# Minibinder design against a DUF211 domain-containing protein

The target is a DUF211 domain-containing protein from Thermoproteaceae.

Target sequence: MVGLRRVVLDVDVPSSISTVELADKLGRVSGVKAVNITVTDTDVEVLGLVIVIEGDNIDYNGVKGVIEDLGGAIRSVDQVIVGEYILEINPQLLKEK

Starting binder: GRPMSEREALRAAYRAAREFLESEGTVPFELDDYDARLYREDGRVVLEVDGEVFEAAGDDLVQLIARLFFAALRLLRRRRAAQ

Predicted structure:
Amino acid sequence: MVGLRRVVLDVDVPSSISTVELADKLGRVSGVKAVNITVTDTDVEVLGLVIVIEGDNIDYNGVKGVIEDLGGAIRSVDQVIVGEYILEINPQLLKEK
Amino acid sequence: GRPMSEREALRAAYRAAREFLESEGTVPFELDDYDARLYREDGRVVLEVDGEVFEAAGDDLVQLIARLFFAALRLLRRRRAAQ
């Protein structure tokens, strides 16, 4: 079965949101096996997050729905991995100048 | 000098939503270069921006406000870009 294995999202949410609750809700989406939420930016009203989701045939629309239901906005999709396994790329190749 | 960044606009909207949840009155705020108002009418949440009216009903006020905000922002920016 070929499907979504990893997605990396740059997301803004209301600063009052519980990142633990968000991670839990994302983890319950079909196909999701692991969620990592890293806070990358903060201010009074907005919490900036990088969200890494890994799994097997991840329901992306479900992921998007959870984020938007909490008032969040996906700013960009920074990585997408599809297939039978996660194809890793050397990080140095991604930082070319 | 330019319109609000997306982060700045989200900050304004989230602040308006927080104030809206804490009171029964009309919450004024600024969306890009437009004056905006959030209020309740007939069991609905109403967002009025530059003479345009966006409204919805539902159980989750934060979600409703965010959806109205993005709908308004998309329309107004599209109109500005089209001129």

Every structure and binding outcome here comes from computation, and nothing was measured.

1. Arg15Asn changed a residue in the binder's first helix that lay against the target's Glu45. My read on the prediction is a probable loss in affinity, so the starting design stayed. The mutant could not be placed reliably on the target. Asparagine is short and neutral, and probably cannot replace a long, positive side chain beside this glutamate.

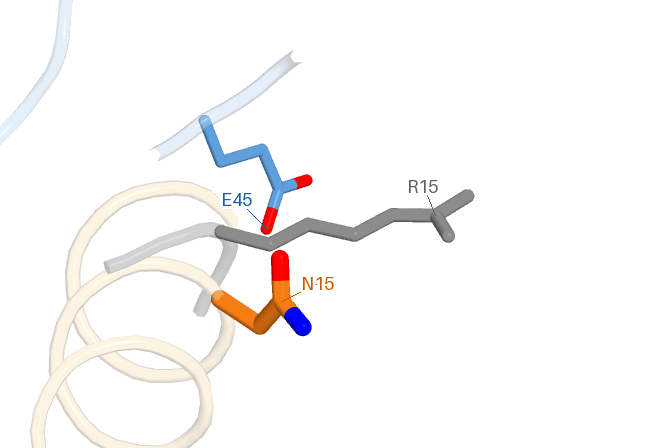
Arg15Asn beside the target's Glu45, with the old side chain in gray, the new one in orange and target residues in blue. Only one of the repeated predictions is pictured each time, with dashes for its possible hydrogen bonds; only those that persist from model to model count as bonds in the text.

2. Tyr14Leu replaced a first-helix tyrosine that touched the target's Val13, Pro14, Glu45, Val46 and Gly71 and hydrogen-bonded to the Gly71 backbone. The predicted interaction was undermined, and the mutation was dropped. No dependable pose emerged. In this pose the binder may have relied on the ring's reach and its hydrogen bond, and leucine supplies neither.

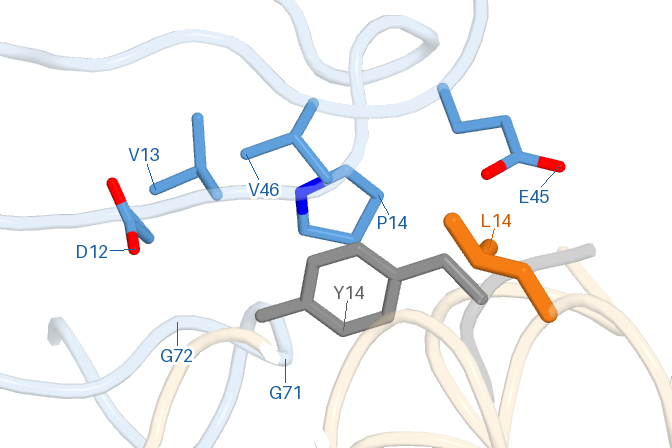
Tyr14Leu among the target's Asp12, Val13, Pro14, Glu45, Val46 and Gly71.

3. Asp50Ala removed a negative charge from a binder loop with no lasting target contact. The mutant was expected to surpass the starting design in binding, and became the best design so far. Ala50 also stayed clear of the target, while the binder's Phe70 gained contact with target Gly71. The contacts do not explain the gain, though shedding a negative charge might help against an acidic site.

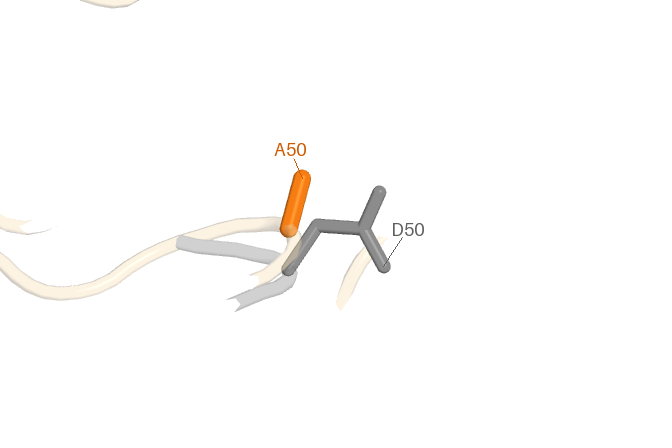
Asp50Ala, with the earlier binder overlaid on the mutant's pose and no target residue near enough to show.

4. Ala66Val enlarged a residue in the binder's second helix that only grazed the target's Glu68 and Gly71. This binder was predicted to bind much more weakly, and was set aside. Its position on the target was uncertain. The helix probably passes too close to the target here to admit a branched side chain.

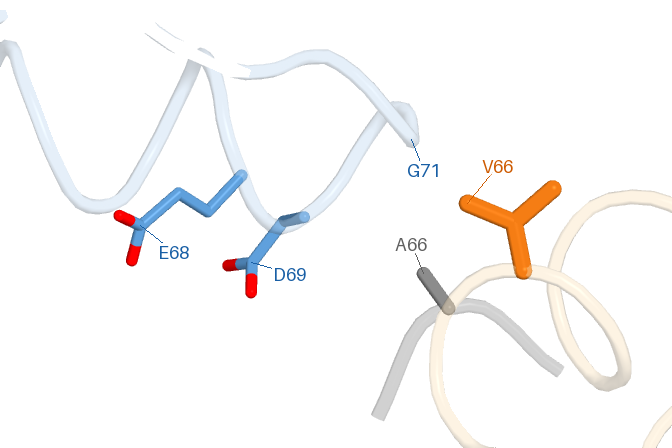
Ala66Val near the target's Glu68, Asp69 and Gly71.

5. Tyr14Val and Phe70Leu were made together, one in each binder helix. Tyr14 had covered the target's Val13, Pro14, Glu45, Val46 and Gly71 and hydrogen-bonded to the backbones of Asp12 and Gly71, while Phe70 had rested on Gly71. The mutant's predicted binding outperformed the best design so far, and both mutations were kept. The pose shifted, leaving Val14 against target Pro14 and Glu45, and the binder's Leu70 against Ala73. The binder's Glu6 reached Ala73, and its Leu10 left Ala73 and picked up Val13 and Pro14. Binder Arg7 lost contact with Val46, and Arg18 lost its salt bridge to Glu45. Removing both rings may have let the helices settle into a better fit, which could explain why the tyrosine was dispensable here but not in mutant 2. Neither mutation can be credited alone.

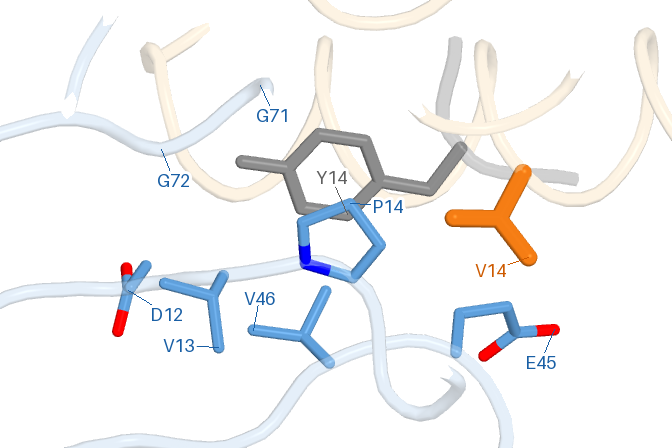
Tyr14Val among the target's Asp12, Val13, Pro14, Glu45, Val46 and Gly71.

6. Arg7Lys and Val14Tyr both altered the first helix. Arg7 had lain against the target's Asp12 and formed salt bridges with Asp12 and Asp41, close to the like-charged Arg75. Val14 had touched target Pro14 and Glu45. Predicted binding was severely impaired, and neither mutation was retained. There was no trustworthy pose to inspect. Lysine may span the aspartates less well than arginine's broad guanidinium group, or tyrosine may no longer fit the shifted pose, but this mutant cannot separate those explanations.

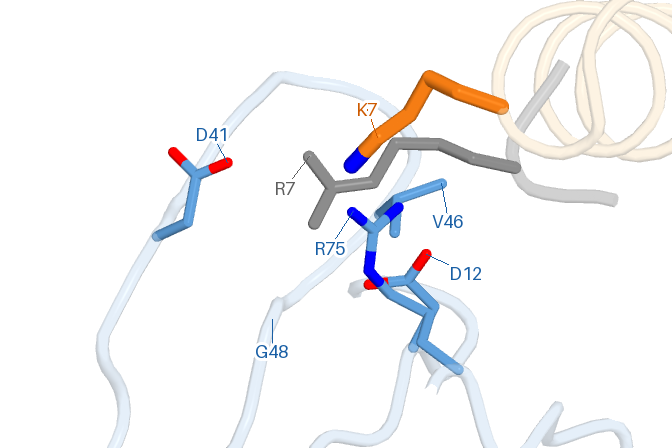
Arg7Lys, overlaid on the earlier design's pose, near the target's Asp12, Asp41, Val46 and Arg75.

7. Leu70Gln put a polar side chain in the second helix, where the binder's leucine had rested on target Ala73. I read the prediction as a probable drop in affinity, and leucine stayed. Gln70 only brushed the target's Gly71, Gly72 and Ala73. The binder's Glu6 lost Ala73 and its Arg7 no longer lay against Asp12, although Arg18 gained a hydrogen bond to target Ser15 and Gln63 reached Ile17. This glycine and alanine surface probably suits a hydrophobic partner better than an amide.

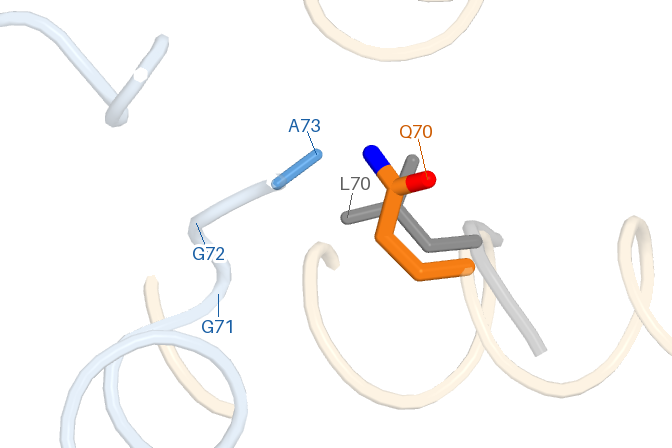
Leu70Gln beside the target's Gly71, Gly72 and Ala73.

8. Val14Arg placed a long, charged side chain where the binder's valine had met the target's Pro14 and Glu45. The modelled interaction was badly undermined, so valine was kept. The mutant had no well-defined pose. Although Glu45 offers an opposite charge, arginine was probably too long and polar for the space against the proline.

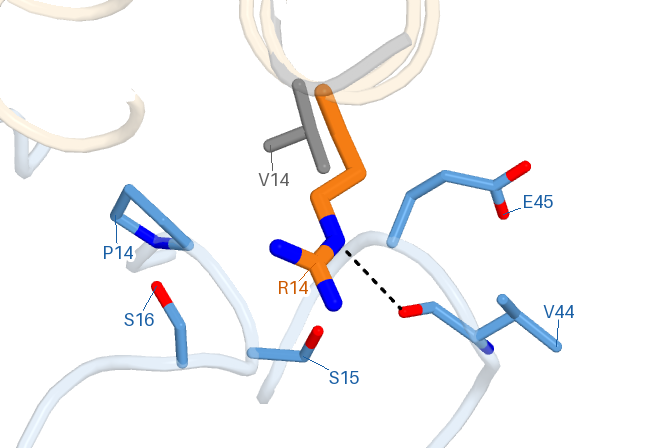
Val14Arg near the target's Pro14, Ser15, Ser16, Val44 and Glu45.

9. Leu10Phe changed a first-helix residue nestled against the target's Asp12, Val13, Pro14 and Val46. The mutant was expected to fall far short of the best design so far in binding, and was discarded. No convincing complex was predicted. The site appears tightly bounded, and a rigid ring may have held the helix away from the target.

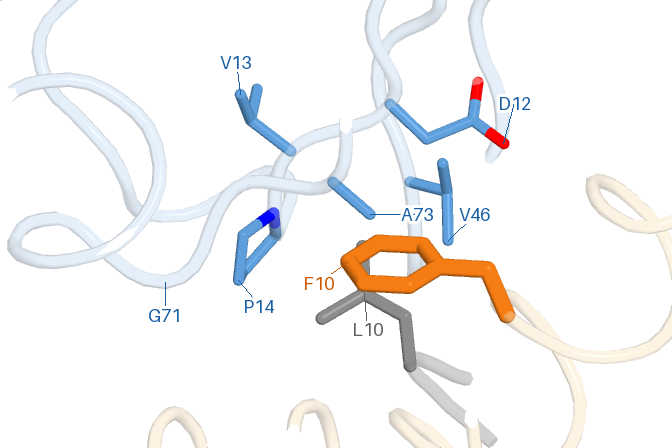
Leu10Phe among the target's Asp12, Val13, Pro14, Val46, Gly71 and Ala73.

10. Arg7Asp reversed the charge of the binder residue that formed salt bridges with the target's Asp12 and Asp41. This binder was predicted to bind far more weakly, and arginine remained. Its placement on the target was unresolved. Aspartate would give up the salt bridges and face like charges, a cost that any attraction to target Arg75 apparently did not repay.

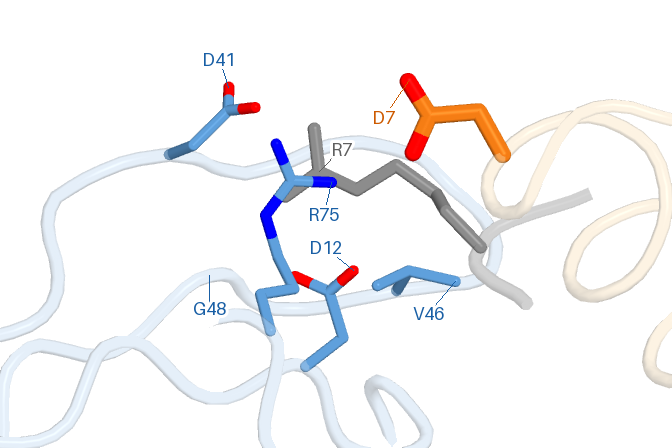
Arg7Asp, overlaid on the earlier design's pose, near the target's Asp12, Asp41, Val46 and Arg75.

11. Leu10Ile changed the shape, but not the size, of the binder side chain against the target's Asp12, Val13, Pro14 and Val46. In predicted binding the mutant outperformed the best design so far, and took its place. Ile10 kept Asp12, Pro14 and Val46 and exchanged Val13 for Gly72. The binder's Arg7 regained Val46, Arg11 formed a salt bridge with Glu45, and Gln63 reached Ile17, while Arg18 lost a hydrogen bond to the target's Val44 backbone. Branching nearer the backbone probably fitted this site better without adding phenylalanine's bulk.

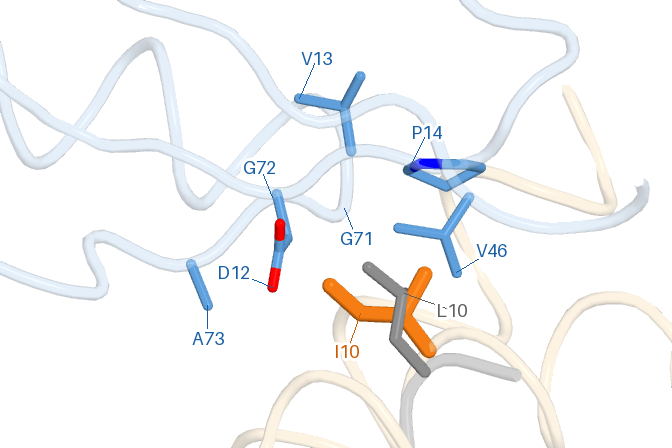
Leu10Ile among the target's Asp12, Val13, Pro14, Val46, Gly72 and Ala73.

12. Phe69Ala removed a ring from the binder's second helix, at a position with no consistent target contact. Predicted binding improved, and the mutation was carried forward. Ala69 made no steady contact either. The binder's Arg18 gained hydrogen bonds to target Ser15 and the Val44 backbone, while Val62 eased away from Pro14. The effect was presumably indirect, perhaps a change in how the binder's helices sat together.

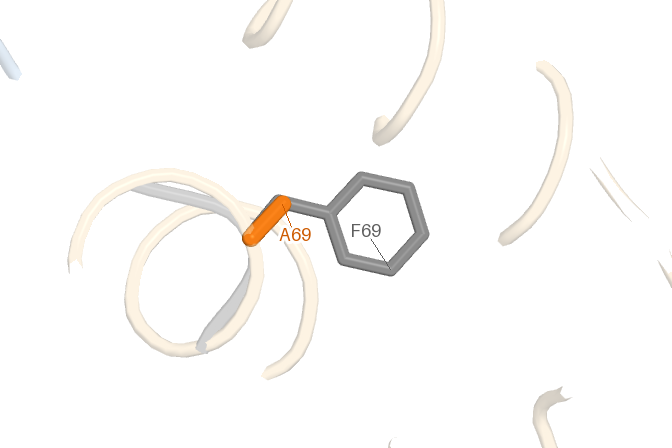
Phe69Ala, with no target residue near enough to show.

13. Asp60Glu lengthened an acidic residue in a binder loop that did not regularly touch the target. My read is that predicted affinity probably did not really change, so aspartate stayed. Glu60 likewise found no steady partner, as might be expected of a conservative swap outside the contact surface.

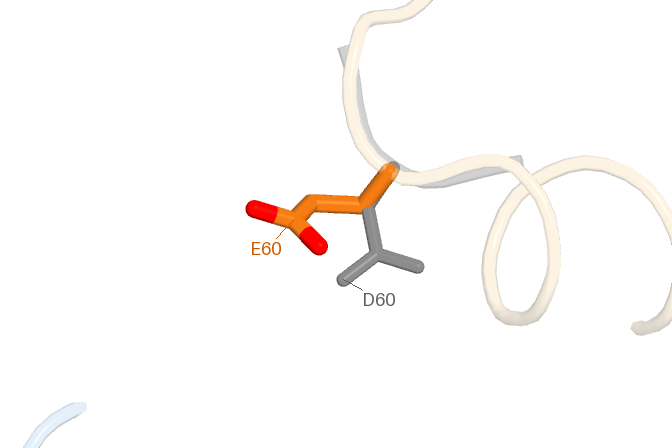
Asp60Glu, with no target residue in range.

14. Glu6Asp and Glu24Gly were made together. The binder's Glu6, in the first helix, had rested on target Ala73, while Glu24 lay in a loop without lasting target contact. The predicted interaction was greatly weakened, and both mutations were dropped. Asp6 still touched Ala73 and Gly24 remained out of contact, but the binder's Gln63 lost target Ile17 and its Leu70 lost Gly72. These changes hardly account for so large a loss. Aspartate favors helices less than glutamate does, and glycine may have loosened the loop, so either could be responsible.

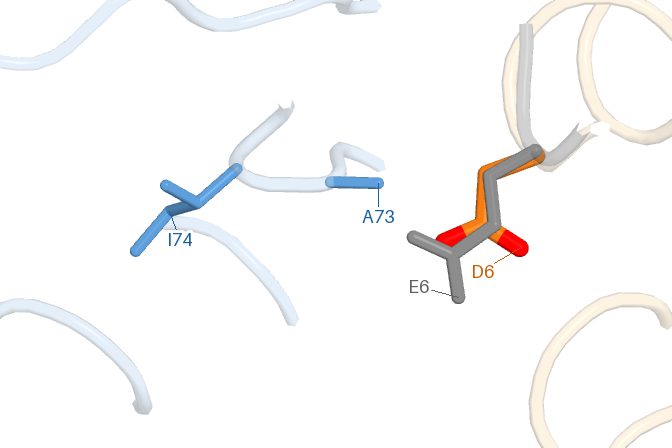
Glu6Asp beside the target's Ala73 and Ile74.

15. Val62Ala trimmed a second-helix residue that only skimmed the target's Pro14 and Ser16. The mutant was expected to roughly equal the best design so far in binding, and was not adopted. Ala62 skimmed the same residues. The binder's Asp60 gained a hydrogen bond to Ser16, and its Leu70 lost contact with Gly72. Valine's extra bulk apparently contributed little at this edge.

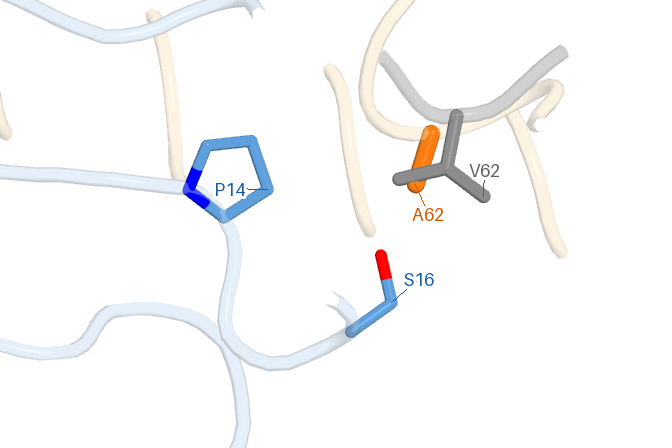
Val62Ala near the target's Pro14 and Ser16.

16. Arg80Ala removed a positive charge near the end of the binder's second helix, where it had no sustained target contact. This binder was predicted to bind about as strongly as before, and arginine was kept. Ala80 also had no steady contact, suggesting that this charge was too remote to matter.

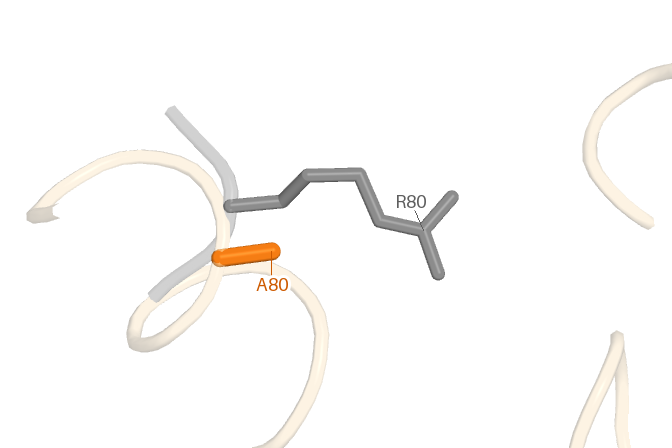
Arg80Ala, with no target residue close by.

The best design overall was mutant 12, which carried Leu10Ile, Tyr14Val, Asp50Ala, Phe69Ala and Phe70Leu. It was predicted to bind far better than the starting design, with a confidently modelled interface.

Final binder: GRPMSEREAIRAAVRAAREFLESEGTVPFELDDYDARLYREDGRVVLEVAGEVFEAAGDDLVQLIARLALAALRLLRRRRAAQ

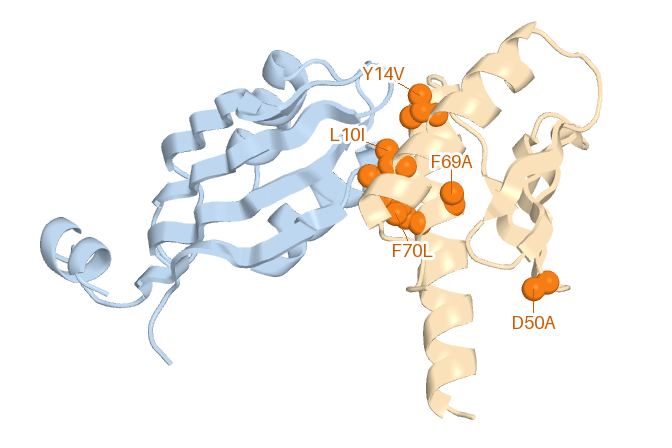
The whole final complex, with the target in pale blue, the binder in pale orange and the side chains that differ from the start as orange spheres.

The predictions favor a binder with compact hydrophobic side chains flanked by arginines. At the center, they favor isoleucine at binder position 10, against the target's Asp12, Pro14, Val46 and Gly72. They also favor valine at 14, against Pro14 and Glu45, together with leucine at 70, against Gly72 and Ala73. Binder position 66 should stay as small as alanine where it meets target Gly71.

Around that center, the modelled interface pairs the binder's Arg7 with target Asp12 and Asp41, Arg11 with Asp43 and Glu45, and Arg15 with Glu45. Binder Arg18 hydrogen-bonds to Ser15 and the Val44 backbone, while Arg67 and Arg74 meet Glu68. Of these arginines, only those at 7 and 15 were varied. Binder Glu6 on target Ala73 and Gln63 on target Ile17 and Leu70 complete the rim.

The predictions argue against an acid at binder position 7, a ring at 10, arginine at 14, asparagine at 15, valine at 66 and glutamine at 70. Leucine at 14 fared worse in the original pose, and the pairs Arg7Lys with Val14Tyr and Glu6Asp with Glu24Gly are best avoided. The swaps at 60, 62 and 80 made little difference, whereas alanine was favored at 50 and 69 even though neither position steadily touched the target.